# Editing a nanobody against ZapA

The target is cell division protein ZapA from a Bacillota bacterium: MKSNVFRWCRLVLTQKAEQEILNRVTINIMGDEYNVMGRESPEYITQLVQSIELKIESIQQAHGDAKLSKTQLAILVALQFADEMVKLRIEHENLERLIQEAK

The starting binder is a nanobody (VHH): QVQLVESGGGLVQAGGSLRLSCVVSGSISSSYLIGWYRQAPGKQRELVAAISPYGFTVYVDSVKGRFTISKDNAKKTVYLQMNSLKPEDTADYFCNLNDIGDGGDQVWGQGTQVTVSS

Predicted complex (target, then binder):
Amino acid sequence: MKSNVFRWCRLVLTQKAEQEILNRVTINIMGDEYNVMGRESPEYITQLVQSIELKIESIQQAHGDAKLSKTQLAILVALQFADEMVKLRIEHENLERLIQEAK
Amino acid sequence: QVQLVESGGGLVQAGGSLRLSCVVSGSISSSYLIGWYRQAPGKQRELVAAISPYGFTVYVDSVKGRFTISKDNAKKTVYLQMNSLKPEDTADYFCNLNDIGDGGDQVWGQGTQVTVSS
């Protein structure tokens, strides 16, 4: 069983590092174990893992009997999240414009 | 072709509540905004609230805290829960669909009248 360590919150520049606690969260994705370090709670990281798992299941259902590698699944999951992020940004901008025009 | 049908309007006393429904039929893209607008006699149509495909909501200041927009994707229905109604909320209420992914096409419903008596 492989164990990987990732620093999730890589851009944390803190003047009071001695007062901040970095959480270490162990997660499992597609049979591989990872250790994630960052400021986020274990509950939040677990929620992120759950959303990744839902995407993997959805992708597998869409491909039927096709066997996808872990790398292919990871890329497709990343593309789906990227697509959602772009669409969410556009929605937010459009709603903000709609309210500003109503003022 | 997309069609919007509003319902739930009526006469209610000030302080009362009404729930408006907007049923969406036809082919819908995944990139649309649905909003409620209102038009009182002699006034221009104004935004009341809007909801995005991902469920983000916005409200004009005059209805914040009193009105709630929501949706039921399974029923293709958008709701406007109107609480603590005031006489100034009296208007025709219209549902609008704006396809934000394709040229900004808009569809309007026929409207439903809300009358709030003192």

The site is a helical stretch near the target's C-terminus. There, ZapA's Leu88, Ile90, Leu95, Leu98, Ile99 and Ala102 offer hydrophobic surface alongside its polar Lys87, Glu91, His92, Asn94 and Glu96.

Numbering runs sequentially along each chain, not by an antibody scheme. Each round edits the current lead, the best nanobody so far. All structures and outcomes here are computed predictions, untested by experiment.

## Round 1: P53H/Y54H/V58W

In the binder's CDR2, Pro53 rests on target Glu91, Tyr54 lies against target Glu84, Leu88 and Glu91, and Val58 meets target Leu95 and Ile99. What happens with two histidines and a tryptophan?

Predicted affinity decreases, and the starting design stays. No reliable pose emerges. Crowding at 58 or lost tyrosine packing could be responsible, but the edits cannot be separated.

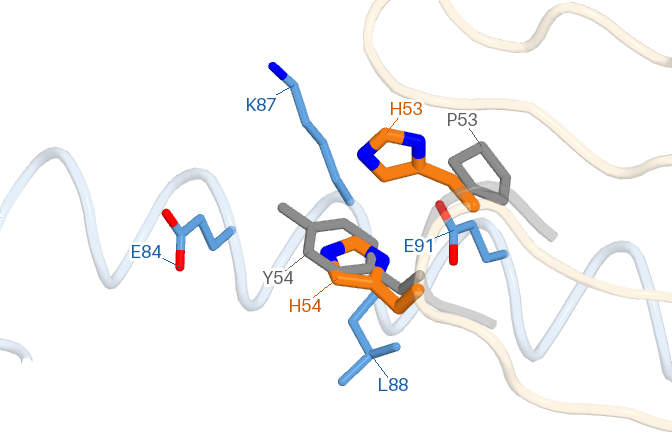
Y54H and P53H, with old side chains gray and new ones orange, appear beside target Glu84, Lys87, Leu88 and Glu91 in blue. Here and below, any dashes link polar atoms that lie close in one sampled model; the text follows the consensus of the predictions, so the two can differ.

## Round 2: I100L

Ile100 in CDR3 only grazes target Glu91 and Asn94. Does leucine make a difference?

Predicted affinity is essentially unchanged, so the edit is not kept. Leu100 does settle against target Asn94, but exchanging such similar side chains probably adds little.

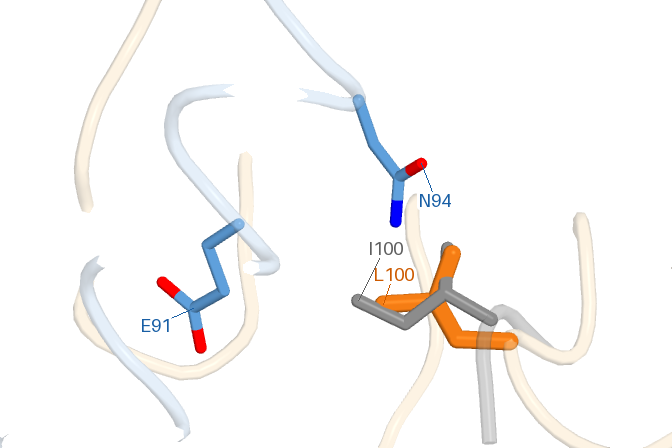
I100L is shown with target Glu91 and Asn94.

## Round 3: Y54V

Binder Tyr54 covers target Glu84, Leu88 and Glu91, with a backbone hydrogen bond to Glu91. How does valine compare?

The variant is a poorer predicted binder and is dropped. Its placement is uncertain, but valine plausibly gives up the ring's packing without offering the glutamate a polar partner.

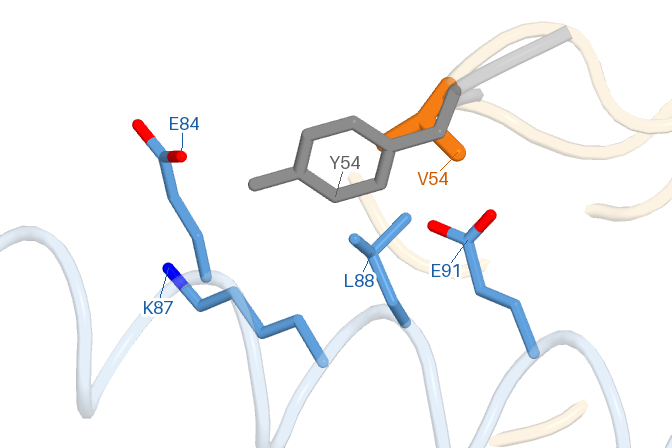
Y54V is shown with target Glu84, Lys87, Leu88 and Glu91.

## Round 4: F56W

Phe56 in CDR2 leans on target Leu88. What does a larger aromatic ring do?

It decreases predicted affinity, leaving the starting design as the current lead. There is no dependable pose to inspect, though tryptophan may be too bulky here.

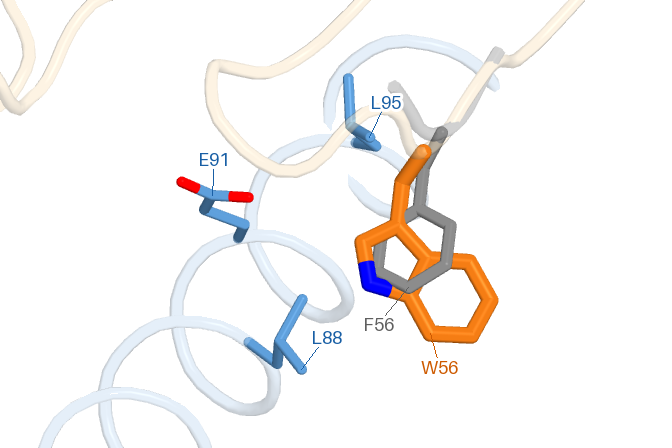
F56W appears beside target Leu88, Glu91 and Leu95.

## Round 5: P53Y

Binder Pro53 sits against target Glu91. What follows when it becomes tyrosine?

This is a better predicted binder and becomes the current lead. Tyr53 makes a backbone hydrogen bond to target Glu91, binder Ser30 gains a hydrogen bond to target Lys87, and binder Ile100 reaches target Ile90. Proline lacks a backbone NH and restricts the loop, so its removal may matter more than the added ring.

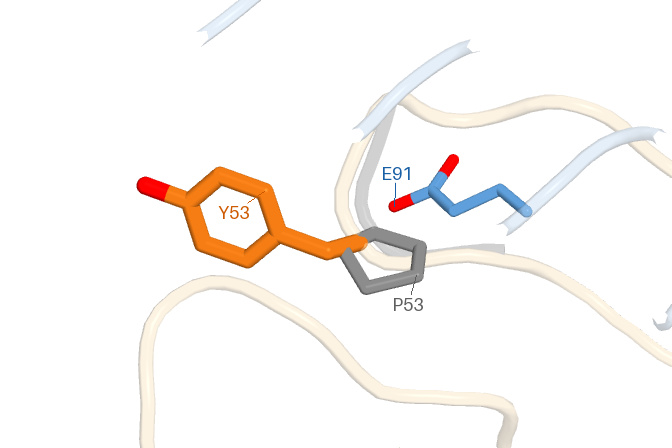
P53Y is shown with target Glu91.

## Round 6: F56V/V58L

Binder Phe56 touches target Leu88, while binder Val58 touches target Leu95 and Ile99. What if the first shrinks and the second grows?

Predicted affinity decreases sharply, and neither edit is kept. The binder cannot be placed with confidence. Both positions remain hydrophobic, which suggests that shape matters too.

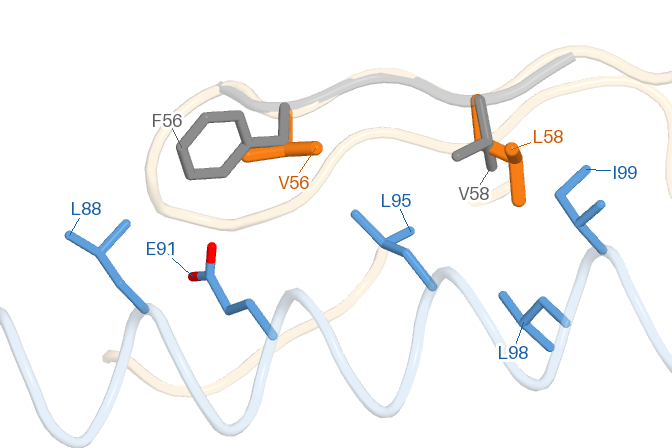
V58L and F56V are laid onto the earlier pose beside target Leu88, Leu95, Leu98 and Ile99.

## Round 7: S30W/Y54M

Ser30 in CDR1 hydrogen-bonds to target Lys87, and binder Tyr54 now contacts target Glu84, Lys87, Leu88 and Glu91. How do tryptophan and methionine fare?

They give a much poorer predicted binder, so the current lead stands. No clear pose results. Losing two hydroxyls beside this charged patch may be costly, though neither edit is tested alone.

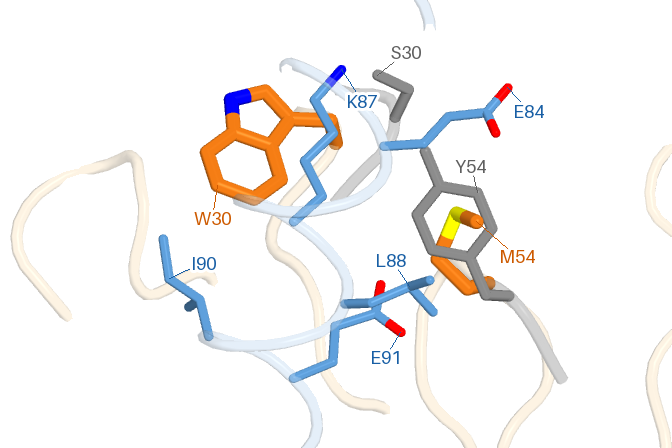
Y54M and S30W appear with target Glu84, Lys87, Leu88, Ile90 and Glu91.

## Round 8: S31D/Y32N

In CDR1, Ser31 rests against target Lys87 and Tyr32 brushes target Glu91. What comes of aspartate and asparagine?

Predicted affinity decreases steeply, and the pair is discarded. The pose is unresolved. Aspartate could pair with the lysine but might be repelled by the glutamate, and removing Tyr32 might unsettle the loop.

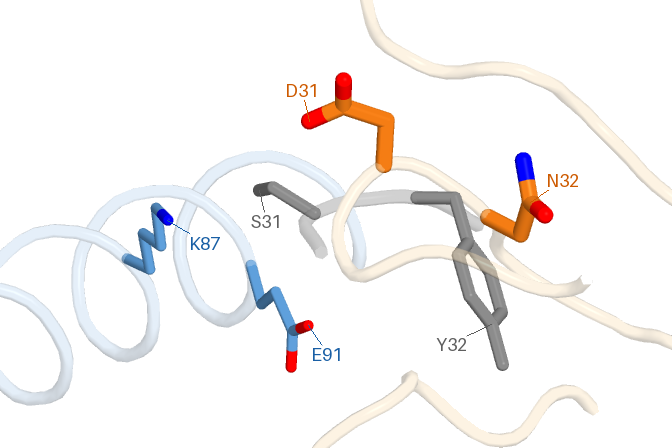
S31D and Y32N are shown with target Lys87 and Glu91.

## Round 9: S52F/Y53Q/F56Y

Binder Ser52 hydrogen-bonds to target Glu91, as does the backbone at binder Tyr53, while binder Phe56 meets target Leu88. What happens when all three change?

The result is a far poorer predicted binder and is set aside. No trustworthy pose identifies the cause, but Phe52 would put bulk where a small hydroxyl serves the glutamate.

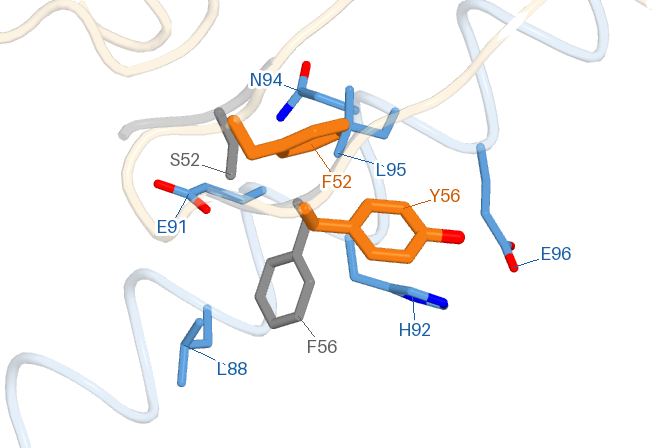
S52F and F56Y are laid onto the earlier pose near target Leu88, Glu91, His92 and Leu95.

## Round 10: Y54S/N98I

Binder Tyr54 spans target Glu84, Lys87, Leu88 and Glu91, whereas Asn98 in CDR3 has no consistent target contact. What do serine and isoleucine bring?

Predicted affinity increases, and both edits enter the current lead. Ser54 keeps the backbone hydrogen bond to target Glu91 and also bonds through its side chain. Ile98 packs against target Leu98. Binder Leu47 and Ser52 gain contact with target Ile99 and Leu95 respectively, while binder Tyr53 loses its backbone bond. The short hydroxyl donor, the new hydrophobic contact or both may explain the gain.

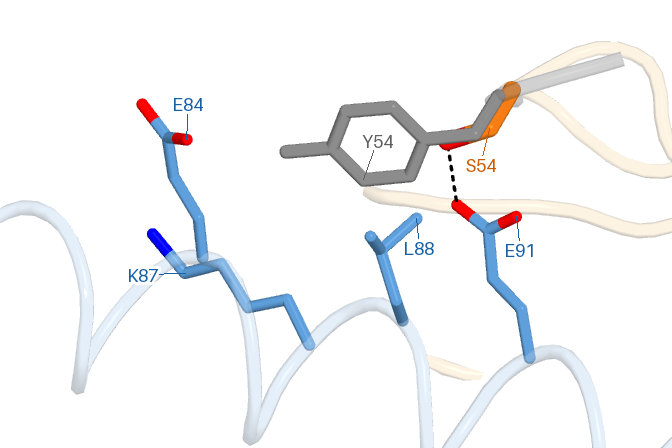
Y54S appears beside target Glu84, Lys87, Leu88 and Glu91.

## Round 11: S54N/F56R

Binder Ser54 hydrogen-bonds to target Glu91, and binder Phe56 lies on target Leu88. How do asparagine and arginine compare?

Predicted affinity decreases greatly, so the current lead holds. With no credible pose, the cause is conjecture: asparagine may miss serine's bonding geometry, or the long, positive arginine may fit badly among the target's leucines.

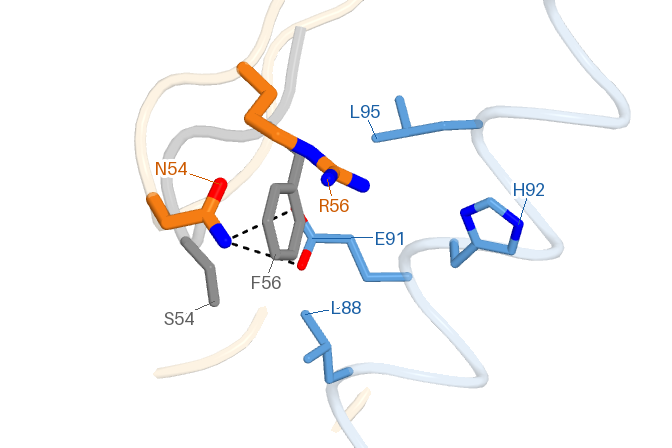
F56R and S54N are shown with target Leu88, Glu91, His92 and Leu95.

## Round 12: V58M/Y59V

In CDR2, Val58 nestles against target Leu95 and Ile99, and Tyr59 skims that same isoleucine. What is the effect of methionine and valine?

This much poorer predicted binder is not carried forward. Its position on the target is uncertain. Every larger residue tried at 58 accompanies a loss, suggesting limited room, although each comes with other edits.

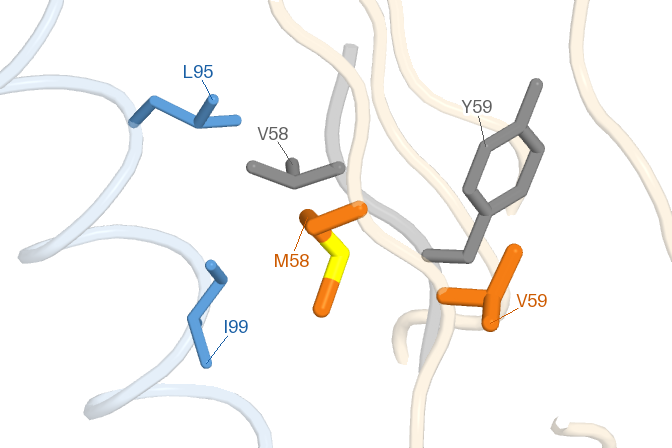
V58M and Y59V appear with target Leu95 and Ile99.

## Round 13: L33F/I100L

Leu33 in CDR1 contacts target Asn94, Leu95 and Leu98, and binder Ile100 contacts target Ile90, Glu91 and Asn94. What if they become phenylalanine and leucine?

Predicted affinity decreases markedly, and the current lead remains. No firm pose is found. Since I100L alone is neutral in an earlier background, crowding by Phe33 is the likelier cause.

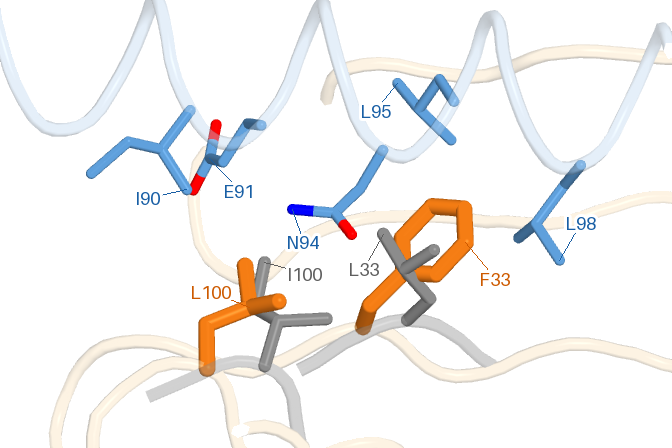
L33F and I100L are shown with target Ile90, Glu91, Asn94, Leu95 and Leu98.

## Round 14: L33P/A50S

Binder Leu33 presses on target Asn94, Leu95 and Leu98, and Ala50 in CDR2 lightly touches the same two leucines. How do proline and serine perform?

The variant is a far poorer predicted binder and is dropped. It has no convincing pose. Proline may distort the backbone and surrender packing, while serine adds polarity beside a hydrophobic surface.

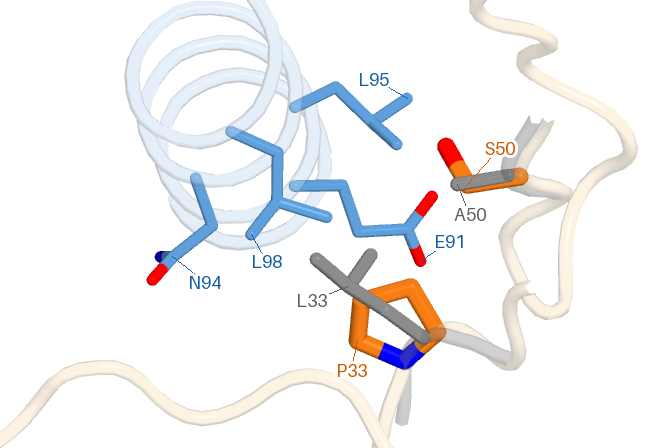
L33P and A50S are laid onto the earlier pose beside target Glu91, Asn94, Leu95 and Leu98.

## Round 15: L33I/Y53A/I100L

Binder Leu33 meets target Asn94, Leu95 and Leu98, binder Tyr53 now just grazes target Glu91, and binder Ile100 meets target Ile90, Glu91 and Asn94. What do isoleucine, alanine and leucine do together?

They make a better predicted binder, which becomes the current lead. Ile33 keeps target Asn94 and Leu95 but loses Leu98. Ala53 and Leu100 retain their predecessors' contacts, and binder Ser31 gains packing against target Lys87. These small shifts do not clearly explain the improvement.

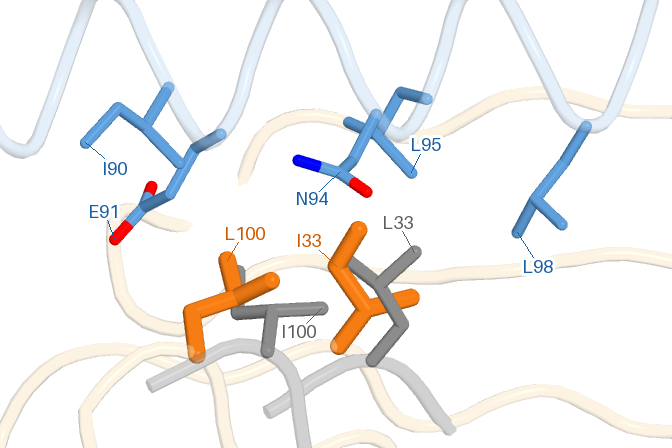
L33I and I100L appear with target Ile90, Glu91, Asn94, Leu95 and Leu98.

## Round 16: F56E/Y59K

Binder Phe56 now lies against target Leu88 and His92, while binder Tyr59 brushes target Ile99. What happens when both become charged?

Predicted affinity increases, and both edits are kept. Glu56 hydrogen-bonds to target His92 and packs against it and target Leu95, despite sitting near the like-charged target Glu96. Lys59 still only skims target Ile99. Binder Ile33 gains target Glu91, while binder Leu100 loses target Ile90 and Asn94. The histidine bond is a plausible reason, but neither edit is isolated.

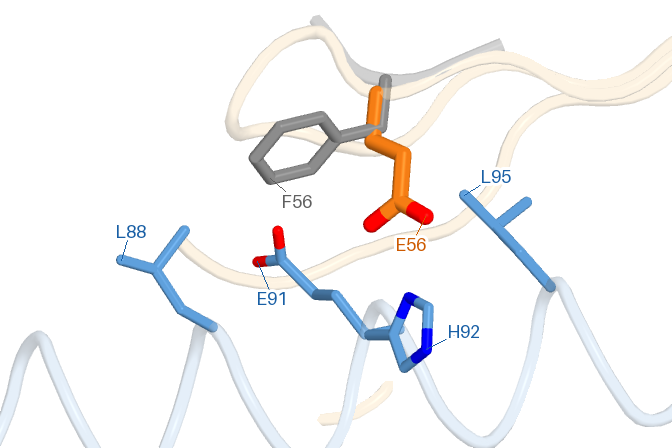
F56E is shown with target Leu88, Glu91, His92 and Leu95.

## The resulting design: L33I/P53A/Y54S/F56E/Y59K/N98I/I100L

The best design overall is: QVQLVESGGGLVQAGGSLRLSCVVSGSISSSYIIGWYRQAPGKQRELVAAISASGETVKVDSVKGRFTISKDNAKKTVYLQMNSLKPEDTADYFCNLIDLGDGGDQVWGQGTQVTVSS

It is a far better predicted binder than the start, with an interface modelled at moderate confidence.

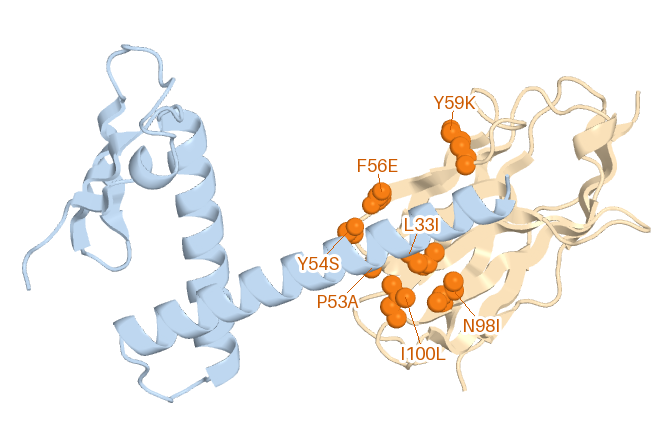
The whole complex shows ZapA in pale blue and the nanobody in pale orange, with side chains that differ from the start as orange spheres.

## What this target wants from a binder

The predictions favor small hydrogen-bond donors around target Glu91, supplied by binder Ser31, Ser52 and Ser54, with binder Ser30 engaging target Lys87. At binder position 53, tyrosine improves on proline, yet alanine serves in the best design, so a ring seems unnecessary.

Along target Leu95, Leu98, Ile99 and Ala102, they favor aliphatic side chains: binder Ile33, Val58 and framework Leu47. Binder Ile98 arrives in a favorable pair, though it is not among the main final contacts. Binder position 56 accommodates glutamate as a partner for target His92.

The predictions disfavor valine at binder position 54 and tryptophan at 56, each tested alone. Combined edits also caution, less certainly, against bulk at binder positions 30, 52 and 58, phenylalanine or proline at 33, arginine at 56, and the S31D/Y32N pair.